The target is NADH-quinone oxidoreductase subunit F.

Target sequence: MKIKVCIGSACHVKGSRRVVEGLQYQIAERKLKDKINLGGVFCMGRCEEGVCVTVDDKFYSVAPDKVKEFFETEVLPLVK

Starting binder: NHYLAAFPNATYVHRLESDQWFFIFADAKRSEMYEAIDFLLSQGYRKISDHNIFESKEAKILAEYDEYDDELWIFLELN

Predicted complex (target, then binder):
Amino acid sequence: MKIKVCIGSACHVKGSRRVVEGLQYQIAERKLKDKINLGGVFCMGRCEEGVCVTVDDKFYSVAPDKVKEFFETEVLPLVK
Amino acid sequence: NHYLAAFPNATYVHRLESDQWFFIFADAKRSEMYEAIDFLLSQGYRKISDHNIFESKEAKILAEYDEYDDELWIFLELN
Repeated sequence: MKIKVCIGSACHVKGSRRVVEGLQYQIAERKLKDKINLGGVFCMGRCEEGVCVTVDDKFYSVAPDKVKEFFETEVLPLVK
Repeated sequence: NHYLAAFPNATYVHRLESDQWFFIFADAKRSEMYEAIDFLLSQGYRKISDHNIFESKEAKILAEYDEYDDELWIFLELN
């Protein structure tokens, strides 16, 4: 599984670091580092409502304070 | 990679993929973003985006001041 966080001027100003850290925490807490690759992409300017995140190329908008909920609902069910 | 030595005062360093590092400098000022940009230009980087993204033969780098948390962000992707 590959997760990409948008690291661009619009997105990272509004919490890209917090989303990266939140996802790293969830991956580590659940011992999924061998199953989930977390990476960044340079932002393309879509981050108006939250941080742009892709999970195996599926697009999501993730609020920095909703990372745990996002991981539980959209990521965990897809981990094989 | 020699960028770990170039940015030794980062408060946090996150390695994302094998070729990506996210350096965070806490308690930064906006002037430090301009200092980082001047450094990148002196090292042969060229600005390739209005979003403070710079490129050389070695890497692509974002240098941005985050006013929400008063941080300097350096996001590095090696070629």

All structures and effects on binding described here are computed and have not been tested by experiment.

Problem: Is the A26→E + K60→R variant predicted to be the better binder?

Solution: Yes, predicted better, and it becomes the template, the best design so far. Binder position 26, previously without a steady contact, forms a salt bridge with target R17, while R60 lies against target F42 as lysine did. Binder D69 loses its bridges to target R17 and R18. The new charge pair plausibly helps, though neither replacement is tested alone.

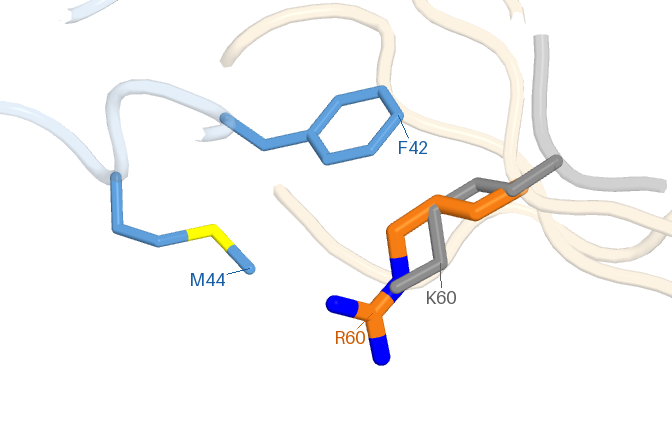
K60→R beside target F42 and M44, with the old side chain gray, the new one orange and target residues blue. The close-ups each come from a single predicted structure, whose polar contacts are dashed; the text counts only contacts that most of the models share.

Problem: Would you expect Q20→R + I61→V to help the binder engage the target?

Solution: No, it should greatly hinder engagement. Binder Q20 hydrogen-bonds to the backbone of target G40, while I61 only grazes target F42. The variant has no reliable placement, so losing that bond is only a possible cause.

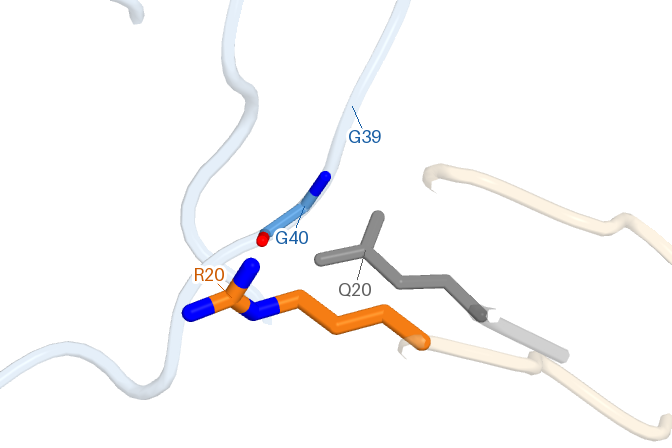
Q20→R near target G39 and G40.

Problem: Which is predicted to bind more tightly, the template or Y12→K + L16→I + E17→K + E26→H?

Solution: The template, by far. Salt bridges from binder E17 to target K4 and from binder E26 to target R17 disappear. Binder K12 puts positive charge near that arginine, where tyrosine had packed, and I16 trades target L38 for V20 and Q24. The added positive charge probably suits these basic partners poorly.

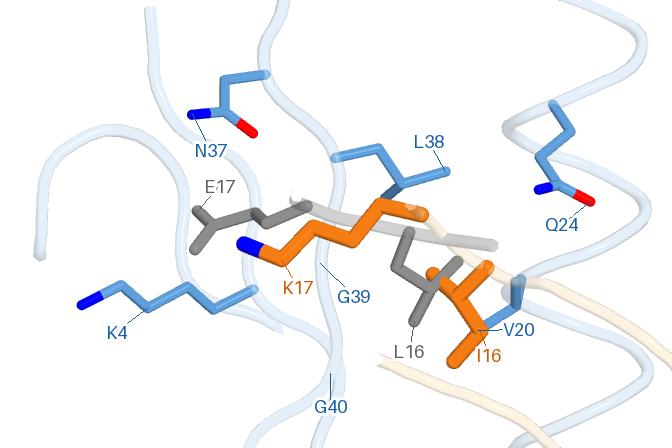
L16→I and E17→K near target K4, V20, L38 and G39.

Problem: What is the predicted binding consequence of L16→M + F22→L?

Solution: Greatly reduced binding. Binder M16 extends leucine's contacts to target V20 and G40. But binder F22 had rested against target I7, R17 and V20, and L22 hardly reaches I7. Leucine may be too small to replace the ring.

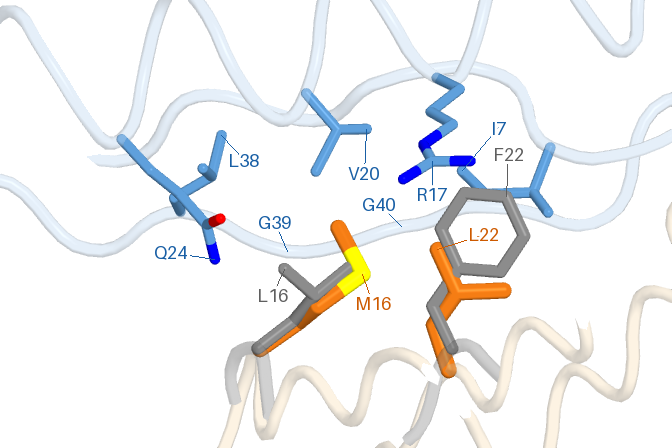
L16→M and F22→L near target I7, R17, V20 and L38.

Problem: Would passing over R60→K + E64→D mean missing a better binder?

Solution: No, predicted binding is about the same, and the template stays. Binder K60 still covers target F42. The shorter D64 gives up glutamate's hydrogen bond to the backbone of target S9, apparently at little net cost.

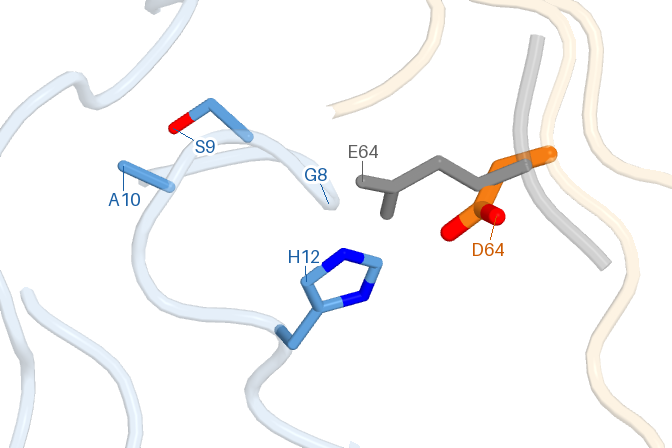
E64→D near target G8 and S9.

Problem: Is L16→T + F75→M predicted to improve the binder?

Solution: No, it is predicted far worse, with no dependable pose. In the template, binder L16 lies on target L38 and G39, and binder F75 on target I7, G40 and F42. A small polar residue and a flexible chain may cover this nonpolar surface poorly.

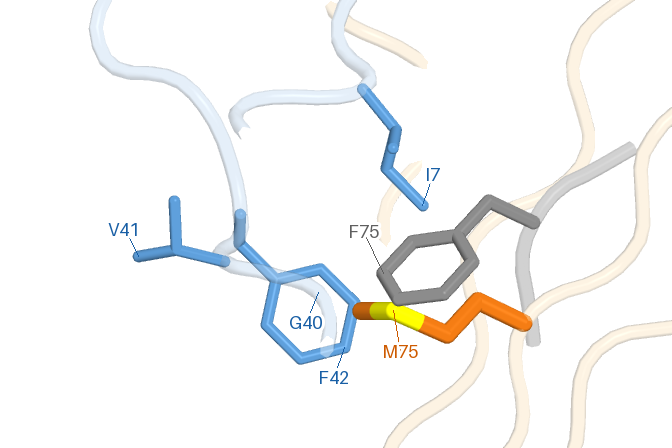
F75→M near target I7, G40 and F42.

Problem: Should V13→I + F54→Y + D66→V + D69→Y help engagement?

Solution: Yes, it should help, and this becomes the template. Binder loop position 69, which had no steady partner, now lays tyrosine against target K14 and R18, whose long side chains suit an aromatic ring. Binder V66 brushes target S9 and K14, while I13 and Y54 make no lasting contact. Y69 is a plausible contributor, but this step cannot isolate it.

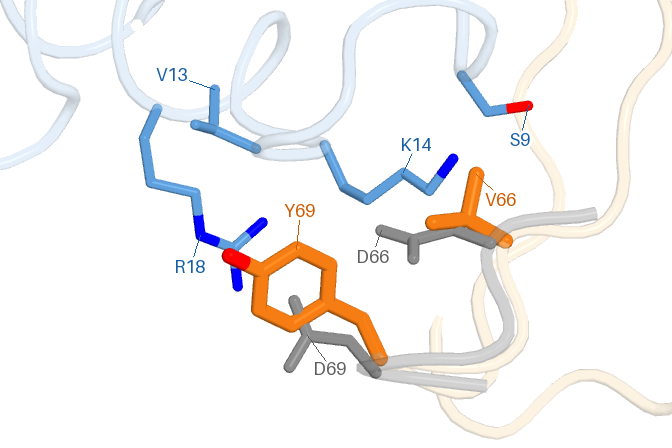
D69→Y and D66→V near target S9, K14 and R18.

Problem: Does the model favor the template or R15→N + L16→K?

Solution: The template, strongly; the variant cannot be placed with confidence. Binder R15 only skims target Q24, so the likelier problem is putting a charge where binder L16 meets target L38 and G39.

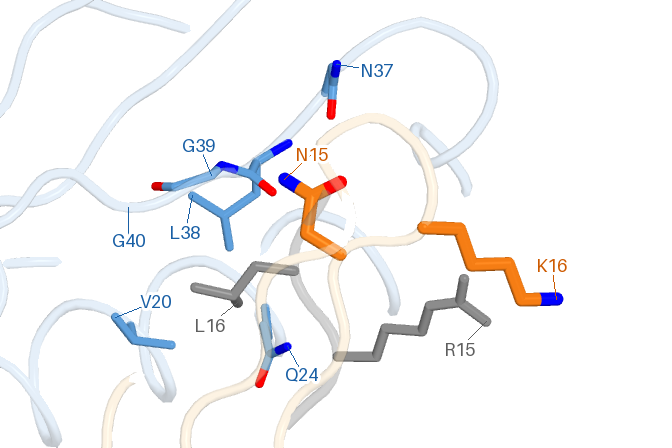
R15→N and L16→K near target Q24, L38 and G39, with the variant laid onto the template's pose.

Problem: How is L16→I + L62→A expected to affect binding?

Solution: Predicted binding falls sharply, and the pose is uncertain. Isoleucine changes the binder's branching beside target L38 and G39, while alanine removes most of the side chain resting on target F42. Either could loosen the fit.

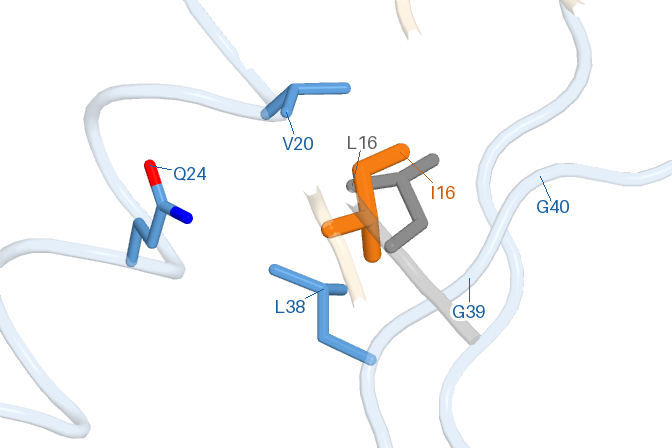
L16→I near target V20, L38 and G39.

Problem: Is F22→H + L62→V worth keeping?

Solution: No, predicted binding declines steeply, and no convincing pose emerges. Histidine brings polarity to the binder's contact with target I7 and V20, and valine shortens its reach toward target F42. Both may weaken hydrophobic packing.

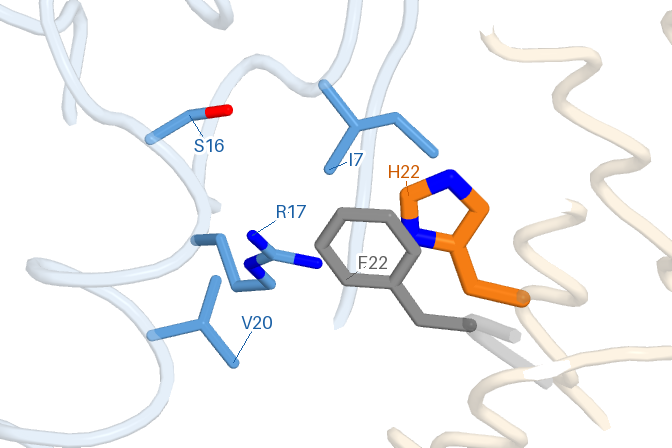
F22→H near target I7, R17 and V20.

Problem: Is F22→I + I53→M predicted to be the better binder?

Solution: No, predicted far worse. Binder M53 keeps isoleucine's contact with target F42, but I22 leaves target R17 and scarcely meets I7 and V20. Binder Y69 also slips off target K14 and R18. The missing ring is again a suspect.

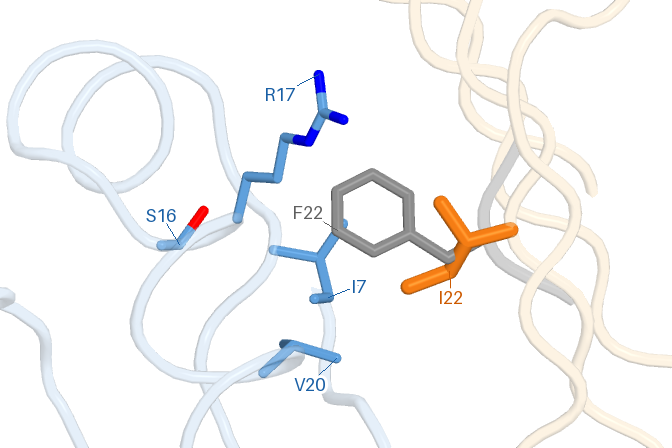
F22→I near target I7, R17 and V20.

Problem: Would you expect R60→K + E64→D to help the current template?

Solution: No, modeled engagement seems unaffected, so neither replacement is kept. Binder K60 stays on target F42, and this time D64 preserves glutamate's hydrogen bonding to target S9. These conservative swaps appear tolerated.

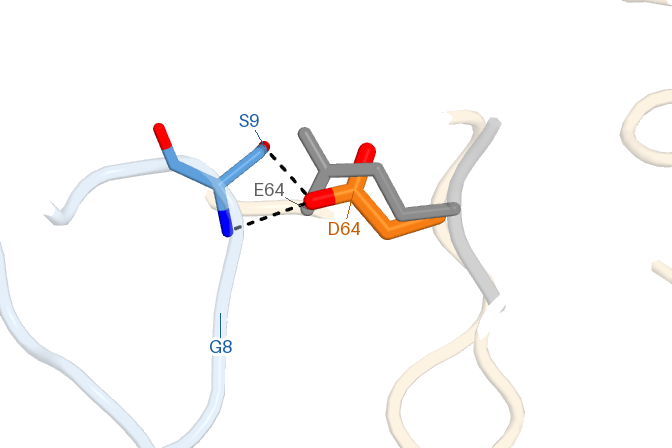
E64→D beside target G8 and S9.

Problem: Which should bind more tightly, F22→L + Y69→D or the template?

Solution: The template, by a wide predicted margin. Binder L22 holds none of phenylalanine's contacts steadily. Binder D69 gains a salt bridge with target K14 but lacks tyrosine's contact with target R18. The charge pair apparently cannot offset the lost aromatic packing.

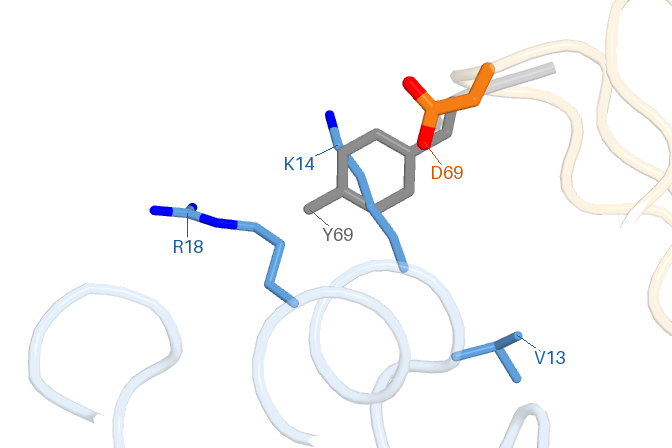
Y69→D near target K14 and R18.

Problem: What does L16→K + E77→R do to predicted binding?

Solution: It reduces it greatly, leaving no trustworthy pose. The binder again puts lysine where leucine met target L38 and G39, and reverses a charge beside target F42. Either may be responsible.

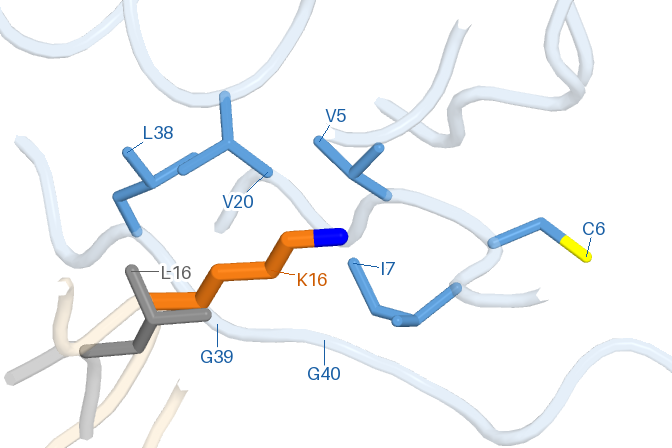
L16→K near target V20, L38 and G39, with the variant laid onto the template's pose.

Problem: Would skipping D19→N + E64→D mean missing a better binder?

Solution: Yes, it is predicted to bind better and becomes the template. Binder D64 keeps a hydrogen bond to target S9 but loses glutamate's backbone bond and packing there. Binder loop position 19 has no steady contact before or after. The contacts do not explain the gain.

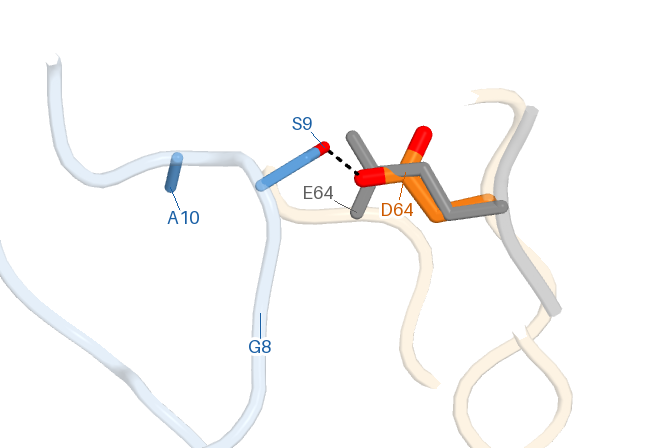
E64→D near target G8, S9 and A10.

Problem: Is V66→S + E71→K predicted to bind better?

Solution: No, predicted far worse. Binder E71 forms salt bridges with target R17 and R18, whereas K71 only grazes target H12. Binder position 66 also moves from target K14 to H12. Reversing the charge beside the arginines probably hurts.

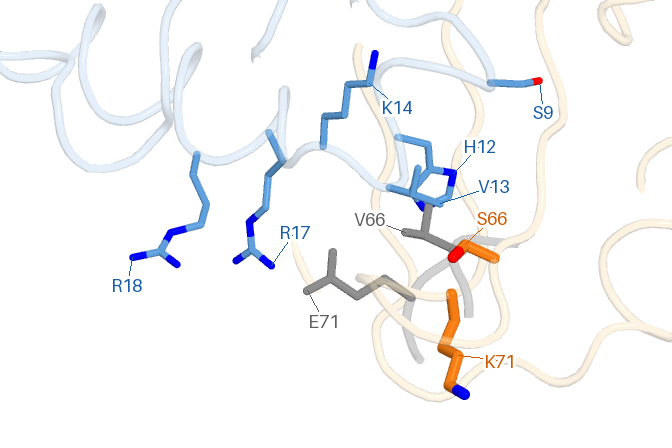
E71→K and V66→S near target H12, K14, R17 and R18.

Problem: Would you expect L16→F + L62→R to aid engagement?

Solution: No, it should hinder it severely. Binder F16 touches more of the target, adding I7, V20 and G40, and R62 trades packing on target I7 for a backbone hydrogen bond to G8. However, binder H14 loses its hydrogen bond to target E21, and binder E17 its bridge to target K4. The added bulk may displace the binder's first strand.

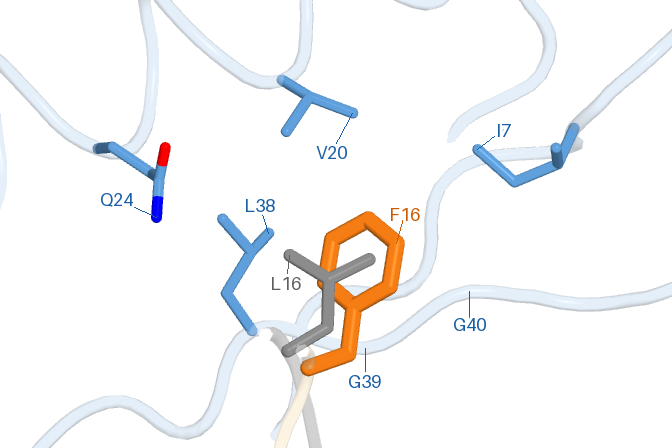
L16→F near target I7, V20, L38 and G39.

Problem: Which is the tighter predicted binder, W73→H + F75→L or the template?

Solution: The template. Binder W73 spans target G8, S16 and R17, while H73 hardly reaches R17. Binder L75 retains target I7 and F42 but loses G40. The smaller side chains likely leave this surface less well covered.

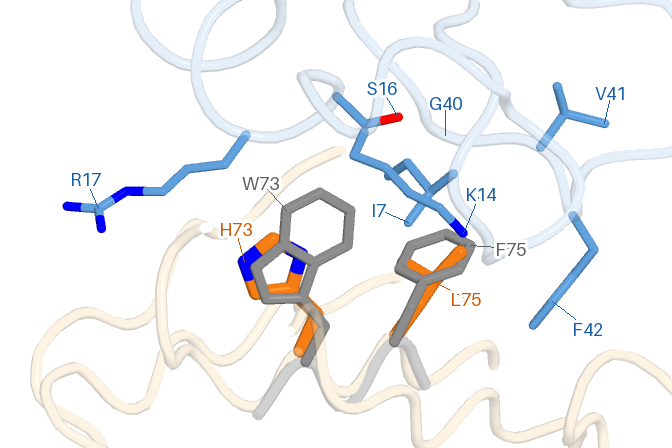
F75→L and W73→H near target I7, S16, R17 and F42.

Problem: What is the expected effect of I24→M + L62→M + F75→I + E77→D on binding?

Solution: A large predicted loss, with no credible pose. Binder I24 rests on target R17, and L62, F75 and E77 all meet target F42. Reshaping so much of that patch may spoil the fit, but no single cause can be identified.

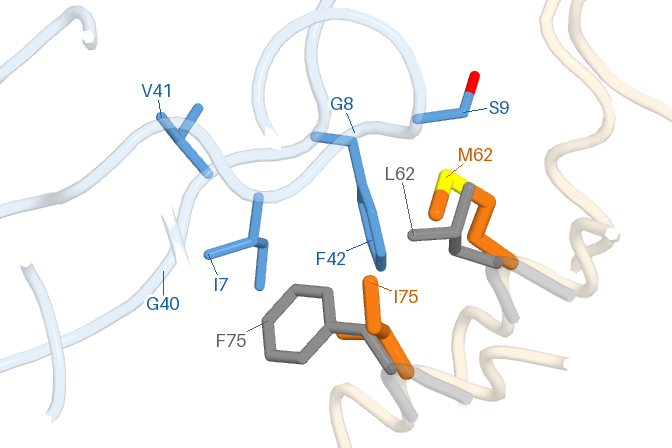
F75→I and L62→M near target I7, G40 and F42.

The best design carries A26→E + K60→R, then V13→I + F54→Y + D66→V + D69→Y, then D19→N + E64→D. It is predicted to bind far better than the start, with a confidently modeled interface.

Final binder: NHYLAAFPNATYIHRLESNQWFFIFEDAKRSEMYEAIDFLLSQGYRKISDHNIYESKEARILADYVEYYDELWIFLELN

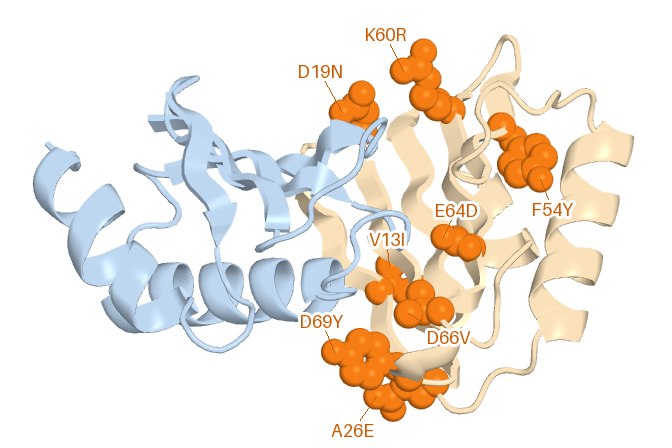
The final complex, with the target pale blue, the binder pale orange and side chains that differ from the start as orange spheres.

The predictions favor a binder whose strands cover target I7, V20, L38 to G40 and F42 with well-fitted hydrophobic side chains: leucine at binder positions 16 and 62, phenylalanine at 22 and 75, and isoleucine at 53. Binder W73 adds a broad ring beside target S16 and R17.

Around this core, they favor binder E26 and E71 facing the target's R17 and R18, binder E17 facing target K4, and binder Y69 against target K14 and R18. Hydrogen bonds come from binder H14 to target E21 and Q24, binder Q20 to target G40, and an acidic residue at binder 64 to target S9. Binder position 60 appears to accept lysine or arginine.

They disfavor positive charge near the target's basic residues, loss of the central aromatic rings, and every replacement tried for binder L16 or L62, even those that add contacts. Because replacements always come in groups, each single-position preference remains an inference.